# Nanobody mutations against a tautomerase cis-CaaD-like domain-containing protein

Target, a tautomerase cis-CaaD-like domain-containing protein: MSQSTVCITLYIFRGNPDFYFARHVLAYFTSPEDPGFHETVHAQHEDEGDPWKVDRIHRRVDWALSATYLSHVNVGAVKVWKGREMEPVNVVAATPVEGREKMSDWNCQTFILEGLQALVSEGIRRWSGMTLLKGS

Starting nanobody, numbered sequentially along the chain: QVQLQESGGGLVQPGGSLRLSCAASGSISRFHSMGWYRQTPGNQRELVATIFSDGKAPYADSLKGRFTISRENAENTVYLQMNSLKPEDTAIYYCKYVKNPGIDDDDEYWGQGTQVTVSS

In silico complex, binder last:
Amino acid sequence: MSQSTVCITLYIFRGNPDFYFARHVLAYFTSPEDPGFHETVHAQHEDEGDPWKVDRIHRRVDWALSATYLSHVNVGAVKVWKGREMEPVNVVAATPVEGREKMSDWNCQTFILEGLQALVSEGIRRWSGMTLLKGS
Amino acid sequence: QVQLQESGGGLVQPGGSLRLSCAASGSISRFHSMGWYRQTPGNQRELVATIFSDGKAPYADSLKGRFTISRENAENTVYLQMNSLKPEDTAIYYCKYVKNPGIDDDDEYWGQGTQVTVSS
Repeated sequence: MSQSTVCITLYIFRGNPDFYFARHVLAYFTSPEDPGFHETVHAQHEDEGDPWKVDRIHRRVDWALSATYLSHVNVGAVKVWKGREMEPVNVVAATPVEGREKMSDWNCQTFILEGLQALVSEGIRRWSGMTLLKGS
Repeated sequence: QVQLQESGGGLVQPGGSLRLSCAASGSISRFHSMGWYRQTPGNQRELVATIFSDGKAPYADSLKGRFTISRENAENTVYLQMNSLKPEDTAIYYCKYVKNPGIDDDDEYWGQGTQVTVSS
């Protein structure tokens, strides 16, 4: 039985003016066993009070080239059976966003944290191995 | 395109008060932050106070307690209430509107500036 590694990198973008709570964060998924596998997941909304939506990008993006790029951190990897590389991506993307515009302490950063927490919970049941690192 | 109209500057005596306003007009599809910076000759613009879309409102440390920033949601207008003004508050005050810093853009707009002069 062959396995694939799904590596998870968080990309962080500066606010304007730049305060830690104003920074944007997205999750970027890749796999060394599948060089064509590139997935982006994050939450965003138009204005304060507008509904949040989950945004997904199914292609390679070099996020370090973005105009507001600040830093990135590899937060670990998940080992899945070959052909199941999308499963950890789907767990993060399923993070609930409905009604969150009504919560002043919830934002794109909390979306990512909740998604990574869900990965830990699901990883115990779904996958043969998981390593998530404490990052920035 | 966003346009900013500033008002409220002028000449006041030390200890006096002024209220600056900045109205944003145009297509409003996203909002990240809106706030005030000030500049004296020969120096860079420095942050005075800003409001983010989530309501957080950081101030420059030395100005907290004397200045209050507030937002009028329906009109996309921010106000800077400046109390207990001192001669060192003399500067050009600029409104800054950040539509969306985003991942791919730094969509910021500046007003023309309004002079605040604190002198006896």

All structures and binding outcomes here come from computation, not experiment.

Step 1. D54Y/I103A/D105Y leaves predicted binding about the same, so the starting sequence remains the working design. In CDR3, I103 lies against the target's F13, H24 and W63, and alanine gives up that packing. In CDR2, Y54 gains contact with target F21, while CDR3's Y105 only grazes the target. The gain may offset the loss, or I103 may matter less than its contacts suggest.

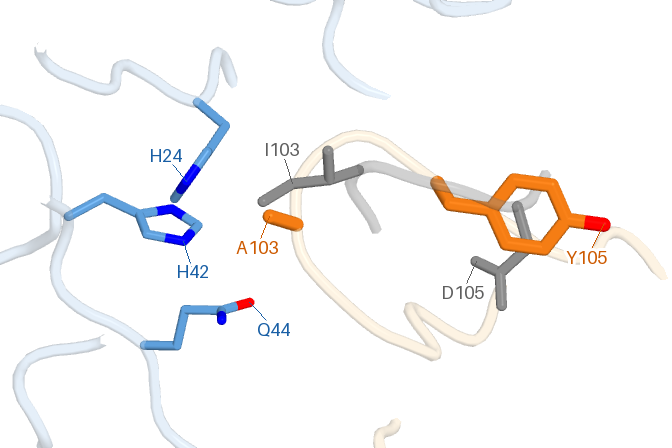
I103A and D105Y near target H24, H42 and Q44, with the old binder overlaid on the new pose, old side chains gray, new ones orange and target residues blue. Here and below, any dashes link polar atoms that lie close in one sampled model; the text counts only contacts that most of the models share.

Step 2. With H32R/S33W, predicted binding is much weaker. Both original CDR1 residues hydrogen-bond to the backbone of target N16. R32 loses that bond, while W33 keeps its own and adds contact with target N16 and P17. The pose shifts, however, and binder F52 and V98 lose their packing against those same residues. Two bulky side chains may be more than this spot can hold.

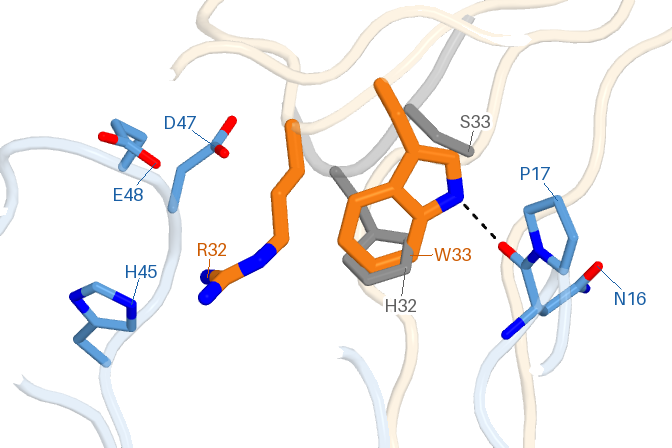
H32R and S33W with target N16, P17, H45, D47 and E48, the old binder overlaid on the new pose.

Step 3. S33V/P58A is predicted to destabilize the complex severely. Valine has no hydroxyl, and the bond from position 33 to the target's N16 backbone disappears, along with that of binder H32. In CDR2, P58 touches both F19 and F21 of the target, whereas alanine reaches only F19. Either loss could be responsible.

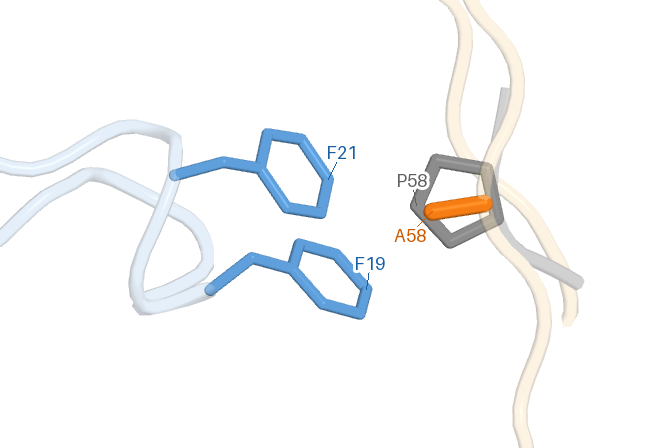
P58A beside target F19 and F21.

Step 4. S29I/T50V/S53G makes little difference to the modelled interface and is not kept. In CDR2, V50 rests on target P17 just as the similarly shaped threonine does, which suggests the hydroxyl is dispensable. G53 gives up most of the contact with target E48. CDR1 position 29, marginal as serine, has no lasting contact as isoleucine.

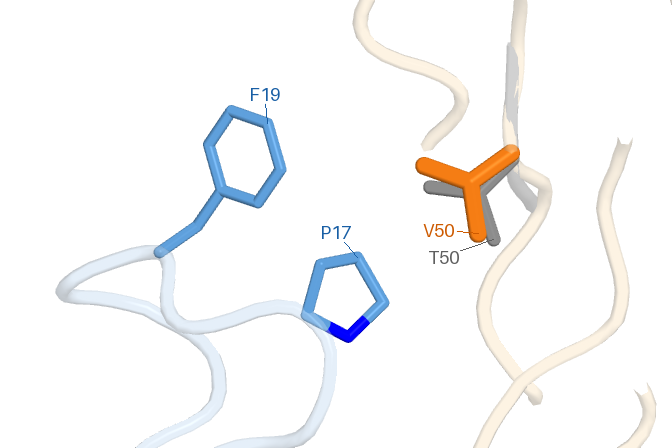
T50V beside target P17 and F19.

Step 5. P58L/I103R is a far poorer predicted binder. L58 keeps target F19 but loses F21, and binder L47 and F52 both come away from F19, so leucine may disturb the whole hydrophobic cluster. R103 retains only target W63 from the isoleucine's packing partners. New backbone hydrogen bonds from CDR1 to target E46 appear not to compensate.

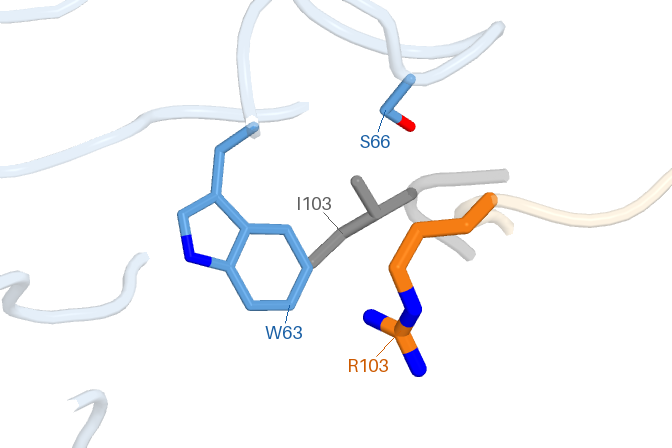
I103R with target W63 and S66, the old binder overlaid on the new pose.

Step 6. Under F31M/S33D, the modelled interface deteriorates sharply. The variant cannot be placed reliably, so its contacts offer no explanation. In the working design, the F31 backbone bonds to target D47 and S33 to the backbone of target N16. A charged aspartate could be a poor substitute in that close polar contact, though the methionine may also contribute.

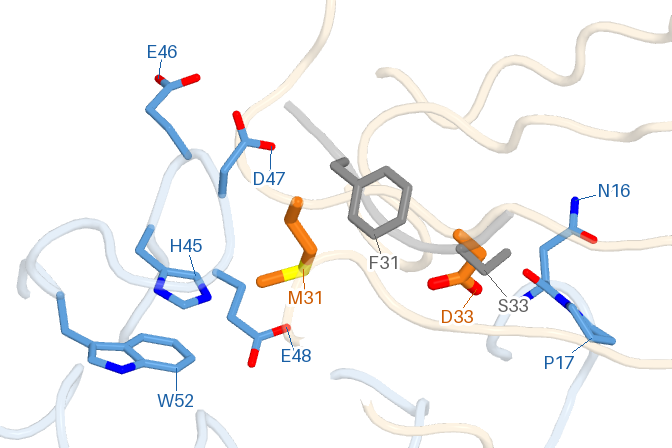
S33D and F31M overlaid on the earlier design's pose, with target N16, P17, H45, E46, D47, E48 and W52.

Step 7. H32L/I103R leaves predicted binding essentially level, and the working design stands. L32 cannot make the histidine's hydrogen bond to target N16. R103 this time lies along target H24, H42 and W63 and hydrogen-bonds to Q44. Since arginine is tolerated here, P58L becomes the likelier cause of the drop in step 5, although the accompanying mutations differ.

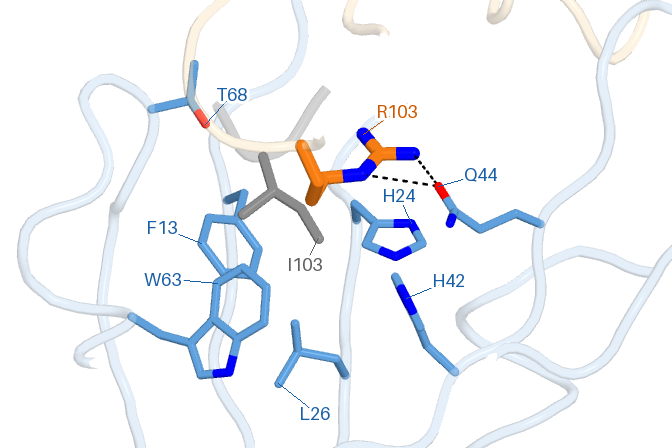
I103R among target F13, H24, L26, H42, Q44, W63 and T68.

Step 8. P101R/D104V makes predicted binding stronger and becomes the working design. In CDR3, D104 only brushes target S66 and A67. Valine instead nestles against target F13 and W63, and its backbone takes over from binder G102 in bonding to target T68. R101 makes no persistent contact, so hydrophobic packing at 104 is the more plausible source of the gain, though removing the proline could also reshape the loop.

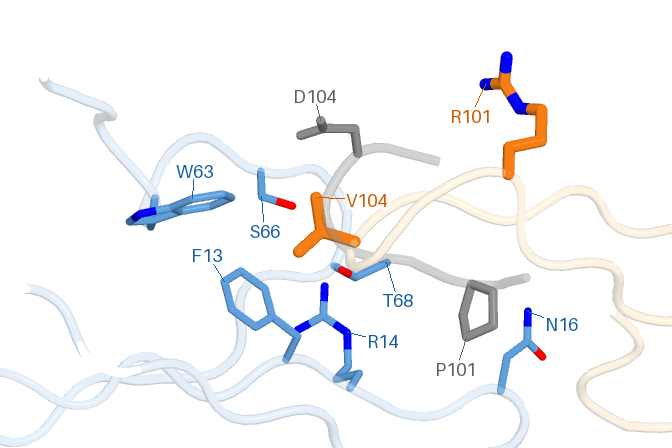
D104V and P101R with target F13, R14, N16, W63, S66 and T68.

Step 9. S29Y/T50W/I103V gives much weaker predicted binding. W50 still meets target P17, but the pose moves, binder H32 loses target N16, and binder R30 loses the salt bridge it makes with target E46 in the working design. V103 trades target H24, H42 and W63 for Q44, and Y29 stays peripheral. Since position 50 accepts valine in step 4, the bulk of tryptophan is a reasonable suspect.

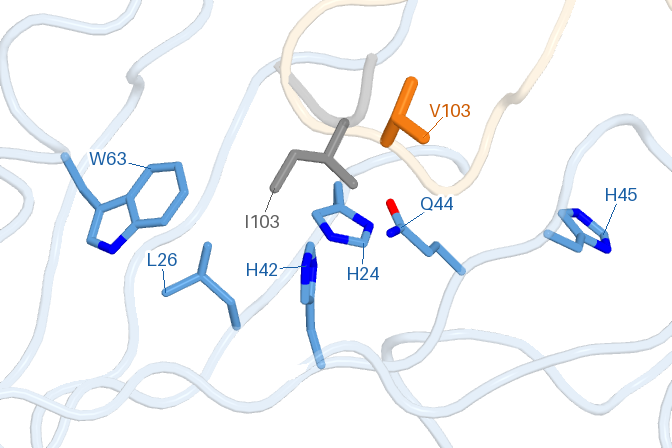
I103V with target H24, L26, H42, Q44, H45 and W63.

Step 10. F31E/I103N is predicted to destabilize the complex greatly. E31 keeps the backbone bond to target D47 and adds a hydrogen bond to H45, but it puts a negative charge close to D47 in an already acidic loop. N103 exchanges packing against target H24, H42 and W63 for a hydrogen bond to Q44. Binder R30 switches its salt bridge from target E46 to D50, and binder H32 again loses N16. Charge repulsion and lost packing probably outweigh the new polar contacts.

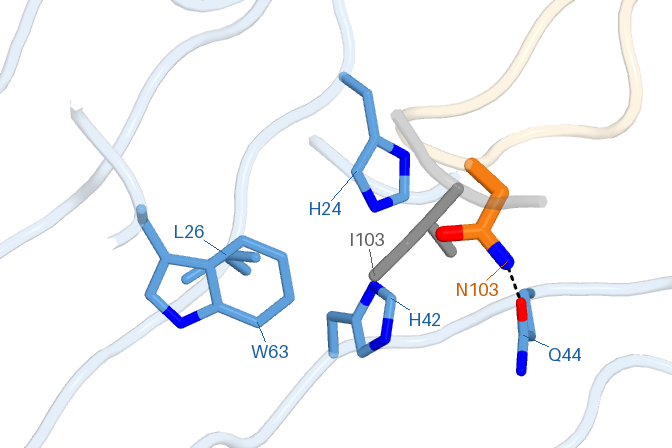
I103N with target H24, L26, H42, Q44 and W63.

Step 11. P58M/V98H yields a far poorer predicted binder, with no dependable pose to inspect. P58 sits against target F19 and F21, and CDR3's V98 against target N16. Both replacements are larger and may crowd these sites, but their effects cannot be separated.

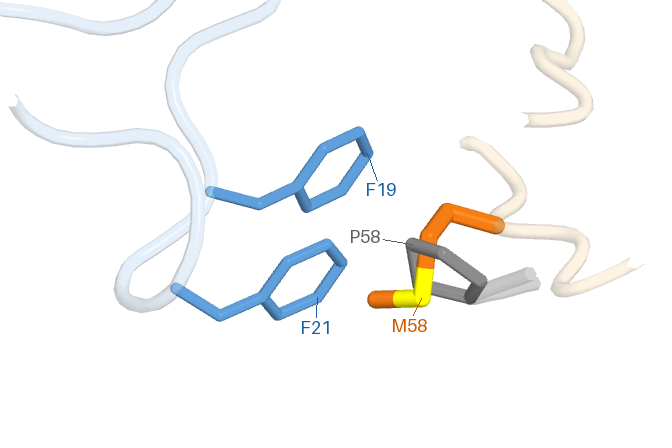
P58M beside target F19 and F21.

Step 12. With H32L/D54G, the modelled interface improves, and both mutations enter the working design. D54 lies at the edge of target E48, acid beside acid. Glycine removes that charge and bonds to E48 through its backbone, while the binder's framework R71 forms a salt bridge with the same glutamate. L32 has no stable contact, so the histidine's bond to target N16 appears expendable. H32L also features in the neutral step 7, which points to D54G without isolating it.

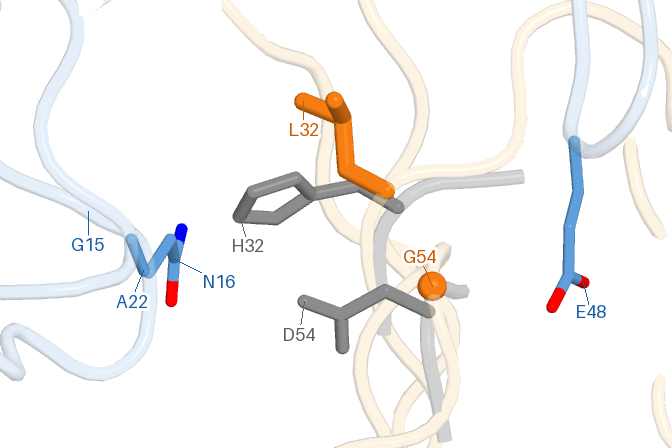
H32L and D54G with target G15, N16, A22 and E48.

Step 13. Predicted binding is much weaker for S33R/G54Y/P58Q. R33 leaves the target's N16 backbone for a salt bridge with E48. Y54 loses the glycine's bond to E48 and reaches a different stretch of the target, E101 to S104, while Q58 still touches target F19 and F21. The pose shifts and binder R30 loses its hold on target E46 and D47, so the new contacts seem to come at the expense of established ones.

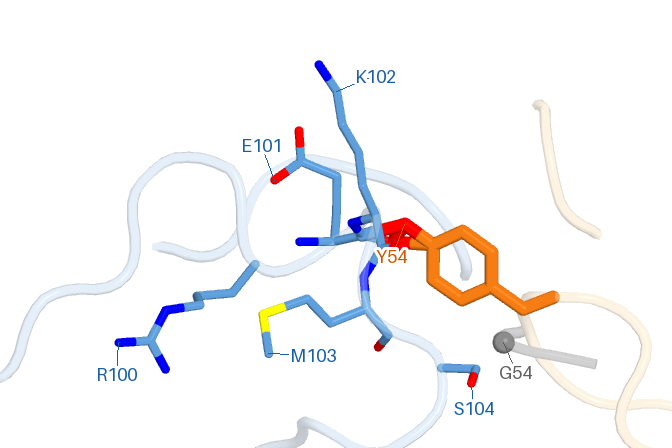
G54Y with target R100, E101, K102, M103 and S104, the old binder overlaid on the new pose.

Step 14. K56I/P58V/N100R is predicted to stabilize the complex, and all three mutations are carried forward. In CDR2, I56 keeps the lysine's contact with target F21, and V58 keeps both F19 and F21. These compact, branched hydrocarbons should suit the aromatic rings. In CDR3, N100 has no regular partner, whereas R100 lies against target Q44 and forms a salt bridge with E46. Binder I103 also gains a backbone bond to Q44, and binder D105 bonds to the backbone of target A67 and T68. The salt bridge is an appealing explanation, but any of the three mutations may contribute.

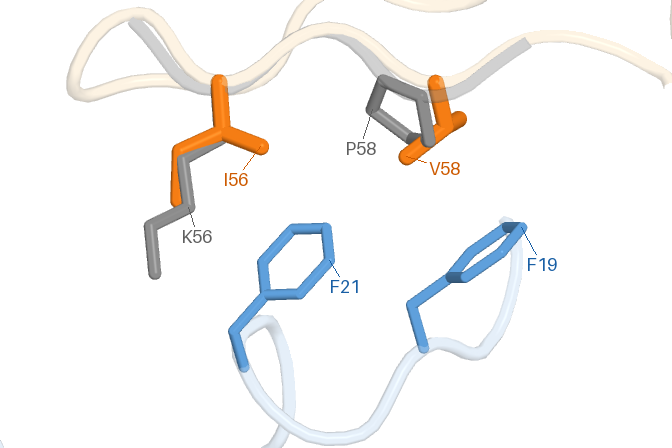
P58V and K56I beside target F19 and F21.

Step 15. R100G/V104D causes the modelled interface to deteriorate badly. G100 loses target Q44 and the E46 salt bridge. Restoring aspartate at 104 removes the packing against target F13 and W63, and the backbone bond to T68 passes back to binder G102. Binder I103 picks up target F13 and H24, apparently to little avail. This supports the proposed roles of R100 and V104 without showing which matters more.

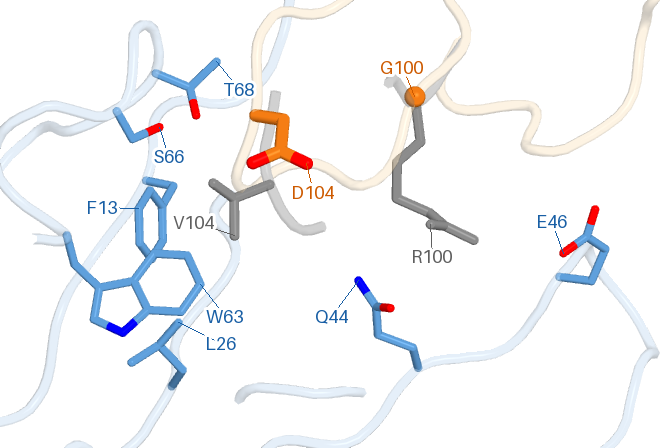
V104D and R100G with target F13, L26, Q44, E46, W63, S66 and T68.

Step 16. S53I/V98W is a poorer predicted binder, and the working design is unchanged. Both larger side chains extend their reach, I53 from target E48 to D47 and W98 from target N16 to G15. Yet binder R30 and R100 both lose their salt bridges with target E46. The added bulk probably disturbs the geometry those charge pairs need.

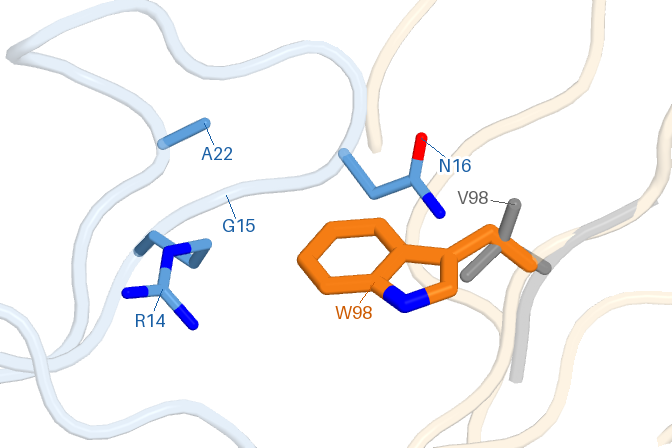
V98W with target R14, G15, N16 and A22.

The best design is the one from step 14, carrying H32L/D54G/K56I/P58V/N100R/P101R/D104V. Its predicted binding is far stronger than that of the starting nanobody, and its interface is modelled with confidence.

Final sequence: QVQLQESGGGLVQPGGSLRLSCAASGSISRFLSMGWYRQTPGNQRELVATIFSGGIAVYADSLKGRFTISRENAENTVYLQMNSLKPEDTAIYYCKYVKRRGIVDDDEYWGQGTQVTVSS

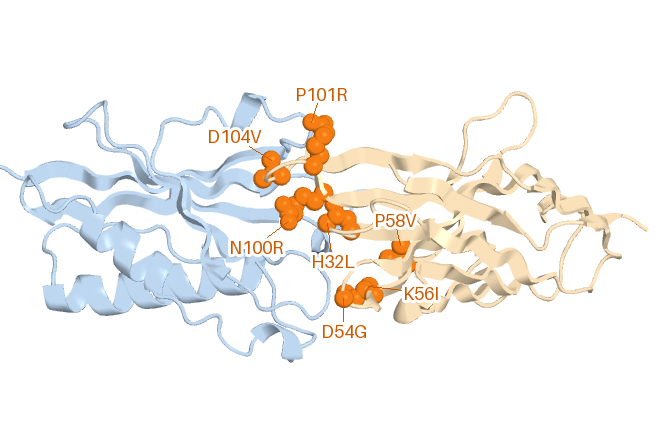
The whole final complex, with the target pale blue, the binder pale orange and side chains that differ from the start as orange spheres.

Against this target, the predictions favor hydrophobic side chains at two patches. The target's P17, F19 and F21 are covered by binder L47, T50, F52, I56 and V58. Position 58 does well with proline or valine, while variants with alanine, leucine, methionine or glutamine all fare badly. The target's F13 and W63 favor a small hydrophobic residue such as V104 over aspartate. Neighboring I103 also touches W63 but seems less strictly required, since alanine and arginine each appear in a neutral variant.

At the target's acidic E46–E48 loop, the predictions favor positive charge: binder R30 and R100 pair with E46, and R71 with E48, supported by backbone bonds from F31 and G54. Acids at binder positions 31 and 54 are best avoided. Target N16 takes hydrogen bonds from binder S33, K96, D106 and E108, with V98 alongside. Serine 33 is worth preserving, as every variant that replaces it has much weaker predicted binding. The predictions also argue against enlarging positions 50 and 98, even when that adds contacts. Because all mutations come in combinations, these preferences for individual positions remain inferences.